# Mutating a minibinder against a Marinobacter transducer protein

The surface this binder covers is helical, a strip of largely nonpolar side chains bordered by charged and polar ones. It belongs to a methyl-accepting transducer domain-containing protein from Marinobacter. All structures and binding outcomes here are computational predictions, and none comes from an assay.

Target sequence: MLAARGEKGRESLIRLSHEIQQVAEKIRSLENKSTDIRRVVDVITEIADQTNLLALNAAIEAARAGEHGRGFSVVADEVRSLAQRTQASTSEIREVIESLVGESQQTATVMQAGLQQVEDNRVLSEQVAQSLNDIGDAIDHITRMGEQIASAAAAREKGGAL

Starting binder, 94 residues: GSGAEEREREREIAEALARFDRKPQLARIRSLSPAEFDADLDARGARRLARLRAPGGDVSPDAERLFHRTFREIRRALKALHRELRRLERAQQR

Predicted complex (target, then binder):
Amino acid sequence: MLAARGEKGRESLIRLSHEIQQVAEKIRSLENKSTDIRRVVDVITEIADQTNLLALNAAIEAARAGEHGRGFSVVADEVRSLAQRTQASTSEIREVIESLVGESQQTATVMQAGLQQVEDNRVLSEQVAQSLNDIGDAIDHITRMGEQIASAAAAREKGGAL
Amino acid sequence: GSGAEEREREREIAEALARFDRKPQLARIRSLSPAEFDADLDARGARRLARLRAPGGDVSPDAERLFHRTFREIRRALKALHRELRRLERAQQR
Repeated sequence: MLAARGEKGRESLIRLSHEIQQVAEKIRSLENKSTDIRRVVDVITEIADQTNLLALNAAIEAARAGEHGRGFSVVADEVRSLAQRTQASTSEIREVIESLVGESQQTATVMQAGLQQVEDNRVLSEQVAQSLNDIGDAIDHITRMGEQIASAAAAREKGGAL
Repeated sequence: GSGAEEREREREIAEALARFDRKPQLARIRSLSPAEFDADLDARGARRLARLRAPGGDVSPDAERLFHRTFREIRRALKALHRELRRLERAQQR
């Protein structure tokens, strides 16, 4: 009964450790994907910045062209607006990524604490198993001493009858 | 109100771009044909996508789709700008 409960306890700790490792793997994957998205967002920001500058240059050229530049001016304003909206969108995406990374790091910290608790419980279970083995050895010793006492008593009866 | 603010903004833009009047950026773009401009944009996009992959890792499919969608929109807008710049050049030569 007691040995079977100890074995079930060890099996539960192993299963919990496996589950924690699986979560840690998913967290690592999430962090890798977040890094990829951040890199893409940085490149898109660069393109939007350069596009915005080009559109600003085009708007000035259109103004200098007078009536001939009116179509050019409309398109330049549209390109600038797109670049500015792209810049705002990339800023918002970056904020979401930073929040996601922060939450991921907090989850990793909780998982690490869980692994430490599993290790602590494993050590305690080993100590309990050692104590049970020591008790078993003591019982065996007492049993052997009882057999020796019975044997000596039986031999004394036969020798005393001599 | 808004009229004064718009004129001040226009002045600030003009002053900032005065430093760029001698920049070859618009002159280079103006000299490209539509086919040459398309090729230049595609080459620039390909180099930037290659830079994303350079650390020896793949970019996730979602991240790559975001890049392509966004670049397509900007590419379309830049092609329209290039067309109007060339129309302006021809009108000024007449």

Mutations always refer to the binder. Each mutant is made from, and compared with, the current lead, meaning the best design so far.

## E12R

Is E12R predicted to give a better, worse or equivalent binder? A better one, which becomes the current lead. Neither side chain at this helix 1 position keeps a target contact, so the explanation may be indirect. Binder I13 leaves target L56 and I60, while binder R9 moves away from target R80, possibly easing repulsion between positive charges.

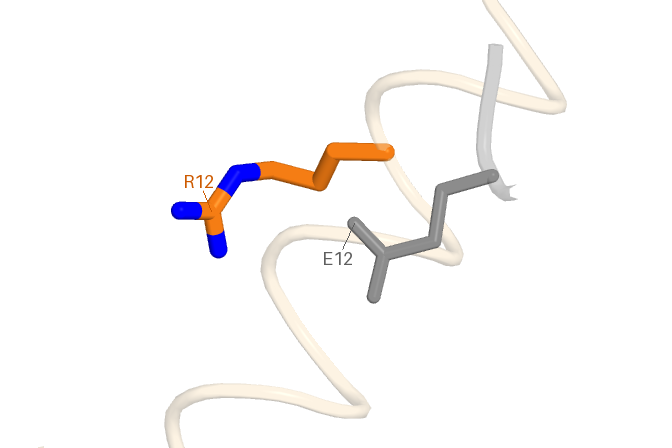
E12R, with the old binder laid onto the new pose: old side chains are gray, new ones orange and target residues blue, though none is near enough to appear here. The close-ups each come from a single predicted structure, whose polar contacts are dashed; the discussion ignores those that don't recur across predictions.

## S60T+Q92N

Would switching to S60T+Q92N improve on the current lead? No, it is a predicted setback. In the loop, threonine rests against target K33 and D36, where serine only grazes D36. On helix 4, asparagine loses a faint contact with target A65. These contacts do not clearly explain the decline.

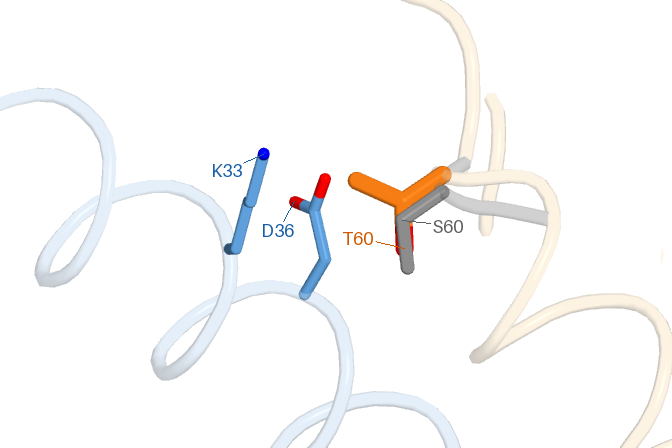
S60T beside target K33 and D36.

## E84I+L85V

Is E84I+L85V tolerated without loss of affinity? No, predicted affinity falls sharply. In the current lead, both helix 4 residues lie against target F72, and E84 also meets target V75. The mutant cannot be placed reliably on the target. Two adjacent beta-branched residues may strain the helix or fit this patch poorly.

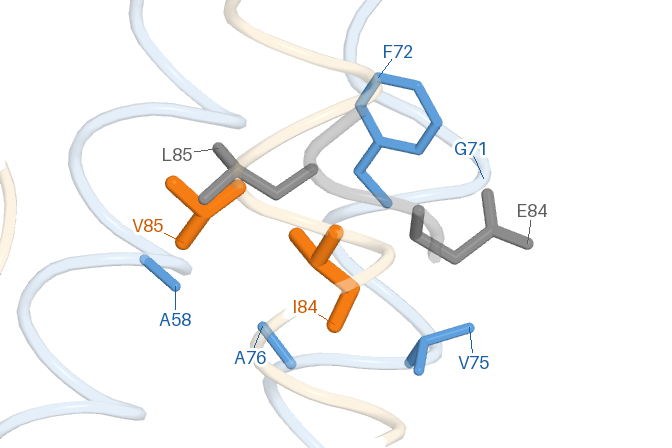
E84I+L85V with target A58, G71, F72, V75 and A76.

## T70Q+L88Q

Should T70Q+L88Q bind better, worse or equally well? Worse, by prediction. On helix 4, position 70 still meets target I44, but position 88 loses target A65 and H68, keeping only F72. Losing leucine's nonpolar coverage is a plausible cause, despite a new contact between binder L66 and target V40, though neither mutation is tested alone.

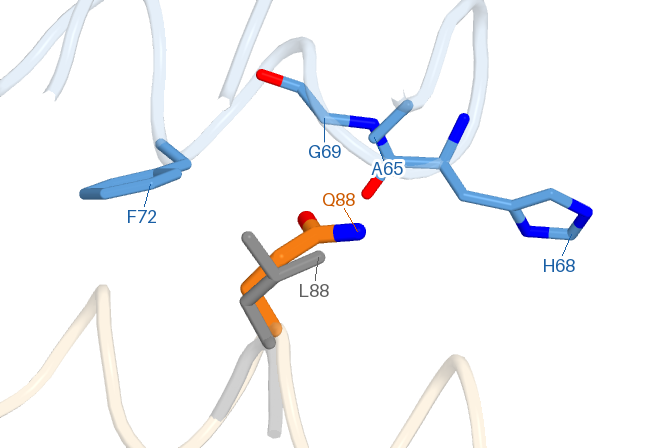
L88Q near target A65, H68, G69 and F72.

## R51N

Would R51N make a better lead? No, it is a computed step backward. Arginine on helix 3 forms a salt bridge with target E46, whereas the shorter, neutral asparagine only brushes target R39. The lost charge pair probably outweighs the new packing of binder A77 against target V79.

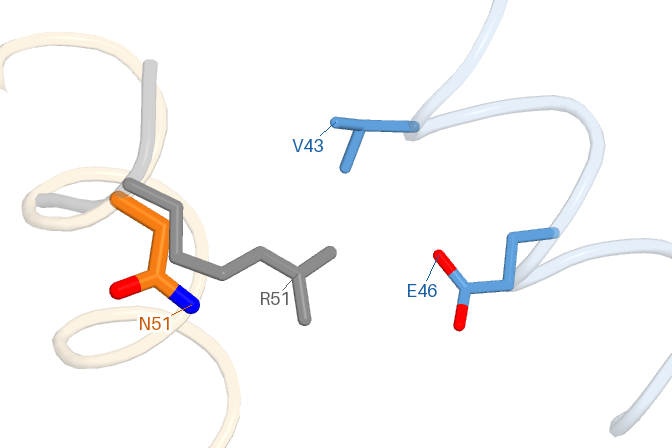
R51N with target V43 and E46.

## D21N+L52A

Does affinity survive D21N+L52A intact? No, some is predicted to be lost. Loop position 21 skims target N57 either way. On helix 3, alanine still meets target R39 and V40 but gives up V43 and a backbone hydrogen bond to R39. The smaller side chain may leave this patch underfilled, although D21N could also contribute.

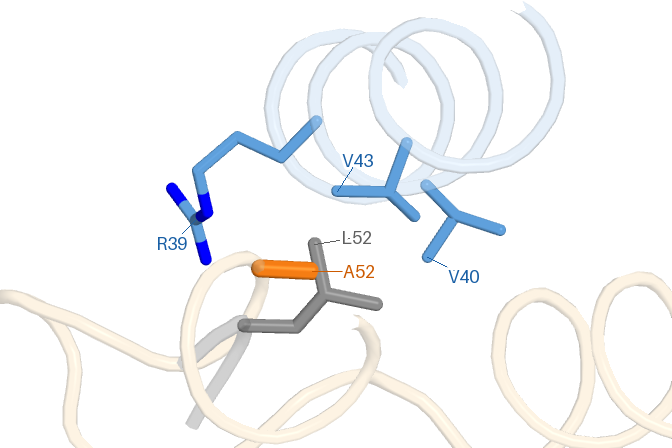
L52A with target R39, V40 and V43.

## R44Q+A80R

How does R44Q+A80R compare: better, worse or equivalent? It is predicted to be better, and both mutations carry forward. Position 44 on helix 3 has no lasting target contact before or after. On helix 4, alanine hardly reaches target V75, while arginine lies against it and forms a salt bridge with target E78. A long nonpolar stem with a positive tip seems to suit this spot, though its effect is not isolated.

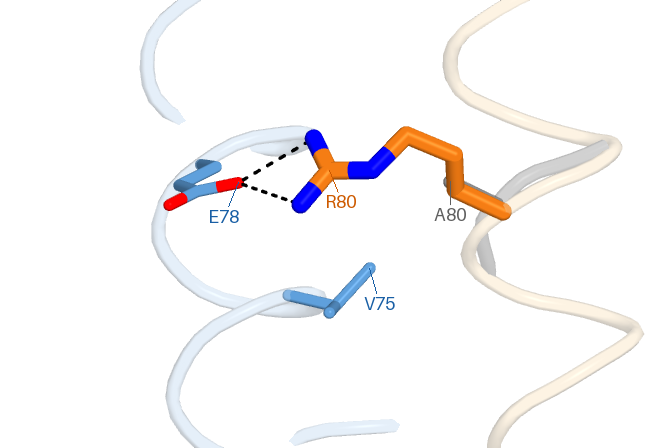
A80R beside target V75 and E78.

## L26S+V59Y

Would adopting L26S+V59Y be an improvement? No, it is a large predicted setback. On helix 2, leucine's packing against target N57 gives way to serine's glancing contact with target L54. In the loop, tyrosine grazes target D36 but loses valine's light contact with target V40. Helix 1 newly meets target A65 and H68, suggesting a shifted fit that either mutation could cause.

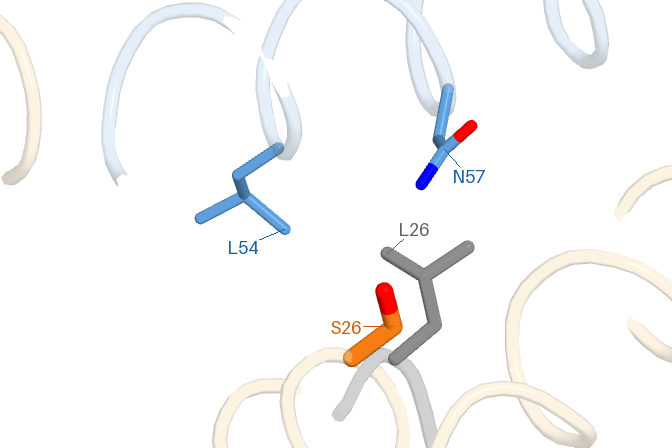
L26S with target L54 and N57.

## A14V+A18M

Can the binder take A14V+A18M without losing affinity? Yes, predicted affinity is about unchanged, and the current lead stays. Neither helix 1 alanine holds a target contact. Valine just reaches target L56 and methionine target I60, apparently too lightly to matter.

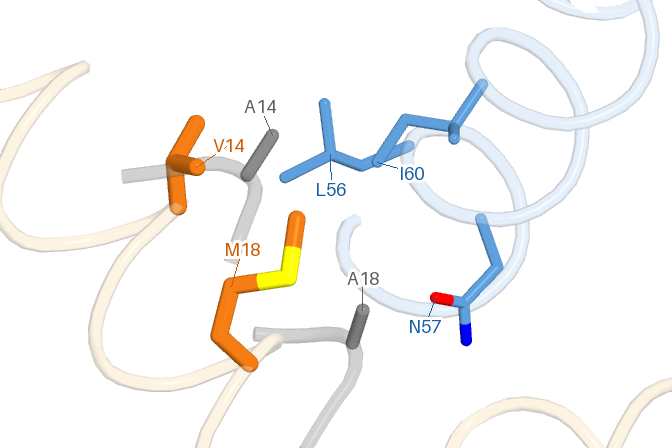
A14V+A18M near target L56, N57 and I60.

## R22K+E84H

Is R22K+E84H a stronger, weaker or equivalent binder? It is predicted to be far weaker. On helix 2, lysine ends a close approach to the like-charged target R64. On helix 4, histidine keeps glutamate's contacts with target F72 and V75. The contacts do not explain the drop, though both mutants that replace E84 fare very poorly.

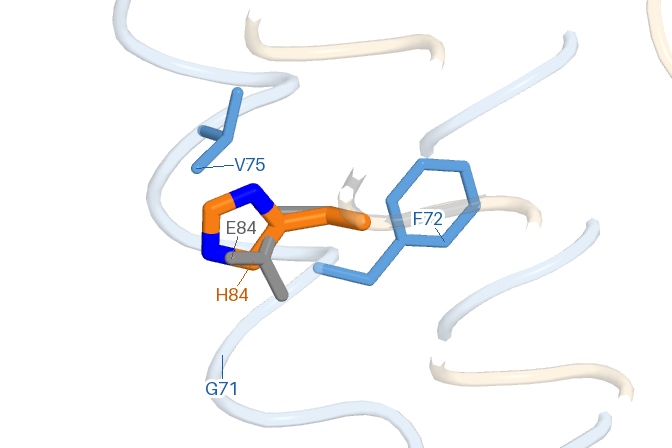
E84H with target G71, F72 and V75.

## L81A

Would trading the current lead for L81A help? No, predicted binding is far worse. This helix 4 leucine nestles among target L54, A58, F72, V75 and A76. With alanine, no dependable bound arrangement emerges, probably because a methyl group cannot fill that hydrophobic pocket.

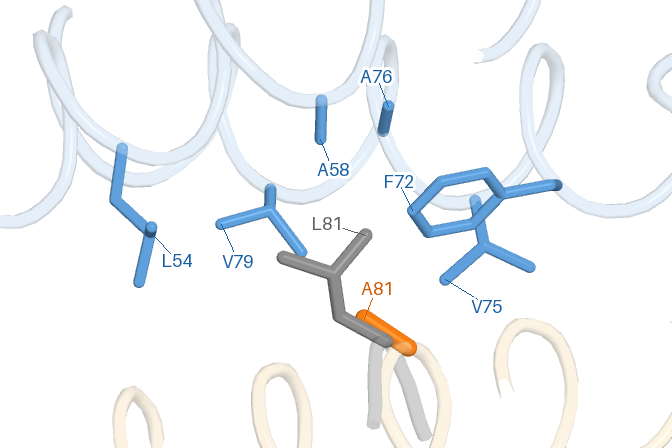
L81A with target L54, A58, F72, V75, A76 and V79.

## R48Y+V59L

Is R48Y+V59L tolerated without a cost in affinity? Yes, predicted affinity even improves, making this the current lead. On helix 3, tyrosine preserves arginine's packing against target V43 and I47 and its hydrogen bond to Q50. In the loop, leucine settles onto target D36 and V40, which valine only skims.

Elsewhere, binder A63 shifts from target V40 to D36, binder L66 and E84 gain contacts, and binder L26 and F67 lose some. Snugger loop packing may explain the gain, but the two mutations cannot be separated.

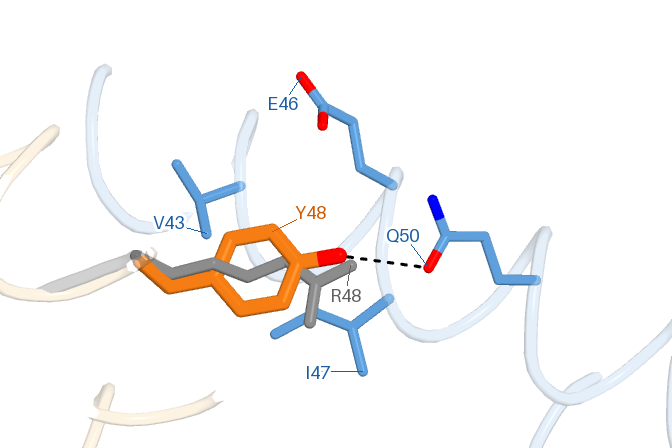
R48Y with target V43, E46, I47 and Q50.

## L81M

Does L81M come out better, worse or equivalent? Equivalent in predicted binding, so it is not kept. Methionine occupies leucine's pocket, touching target L54, A58, F72, V75 and V79 and missing only A76. Together with L81A, this suggests that nonpolar bulk matters more here than exact shape.

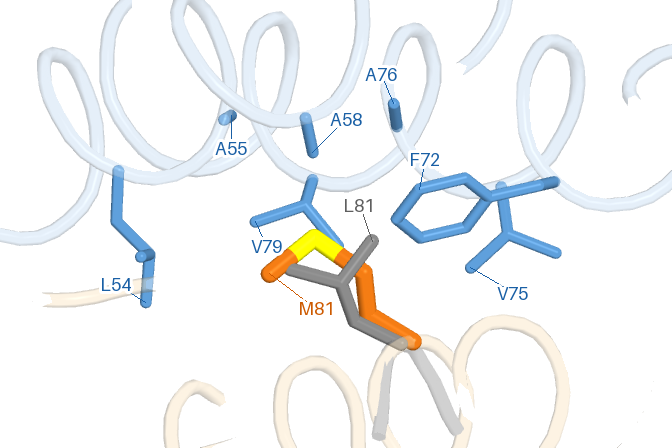
L81M among target L54, A55, A58, F72, V75, A76 and V79.

## T70S

Would T70S improve on the current lead? No, it is predicted to be a lateral move and is set aside. Serine on helix 4 maintains threonine's contact with target I44, so the extra methyl group appears dispensable.

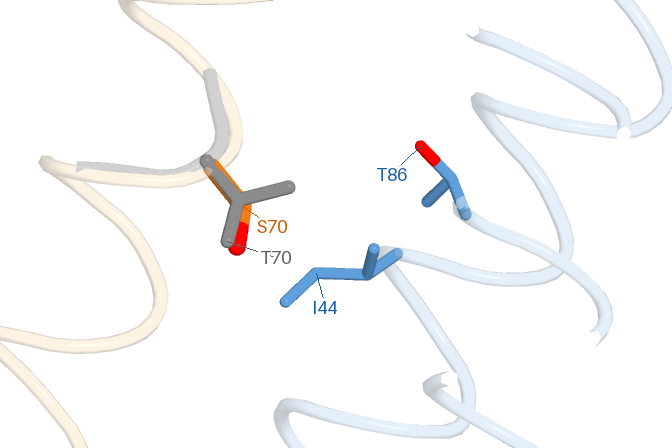
T70S with target I44 and T86.

## K23Y+L81M

Does affinity hold up under K23Y+L81M? Yes, computed affinity is about the same, and the current lead stands. Tyrosine on helix 2 rests against target L53, where lysine has no stable contact, and binder L26 regains target N57. Methionine again fills its pocket without target A76. The added packing brings no evident benefit.

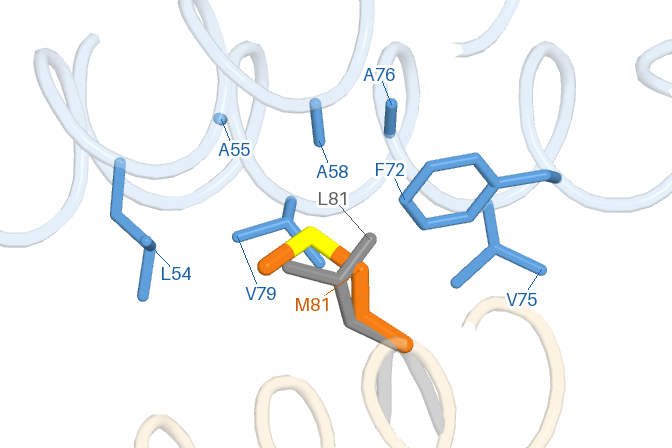
L81M from K23Y+L81M, with target residues including L54, A58, F72 and V75.

## F71W+L81M

Is F71W+L81M better, worse or equivalent? It is modelled as equivalent and is not carried forward. Either aromatic ring on helix 4 lies against target I47, methionine behaves as before, and binder L26 again meets target N57. The larger ring finds no new partner, which may be why little changes.

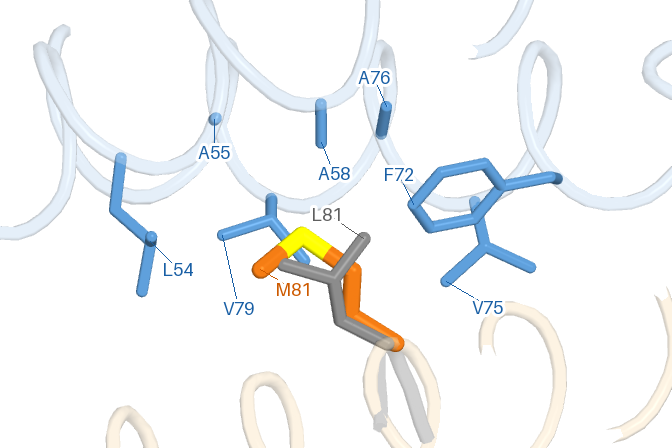
L81M from F71W+L81M, with target residues including L54, F72, V75 and V79.

## What this target wants from a binder

The best design overall carries E12R+R44Q+R48Y+V59L+A80R. It is predicted to bind far better than the starting design, with a confidently modelled interface.

Final sequence: GSGAEERERERRIAEALARFDRKPQLARIRSLSPAEFDADLDAQGARYLARLRAPGGDLSPDAERLFHRTFREIRRALKRLHRELRRLERAQQR

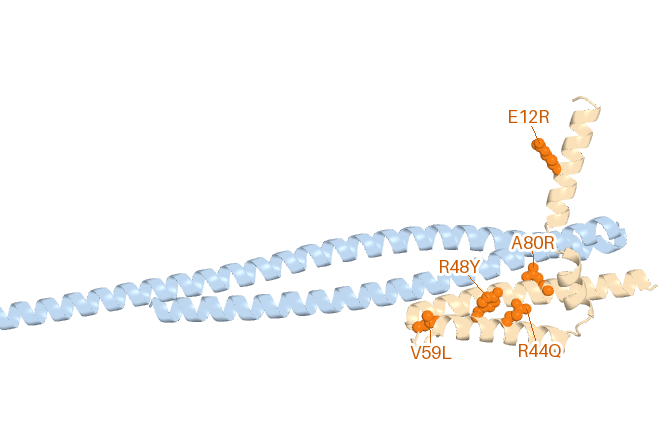
The final complex, with the target pale blue, the binder pale orange and side chains that differ from the start as orange spheres.

The predictions favor nonpolar coverage along binder helix 4. The clearest requirement is a bulky hydrophobic residue at 81, either leucine or methionine, with binder L85 and L88 extending the packing around target F72. At the strip's other end, binder Y48, L52 and L59 cover target V40, V43 and I47, though their support comes from paired mutations. Binder position 70 accepts threonine or serine, and 71 phenylalanine or tryptophan.

Along the edges, the predictions favor arginines at binder positions 51 and 80, opposite target E46 and E78. Arginine is also preferred to glutamate at binder position 12, without direct contact.

They argue against shrinking binder L81 to alanine or removing the salt bridge of binder R51. Less certainly, they disfavor replacing binder E84 or trading the leucines at 26, 52, 85 and 88 for smaller or polar residues. Extra peripheral contact from binder positions 14, 18 and 23 brings no clear predicted gain.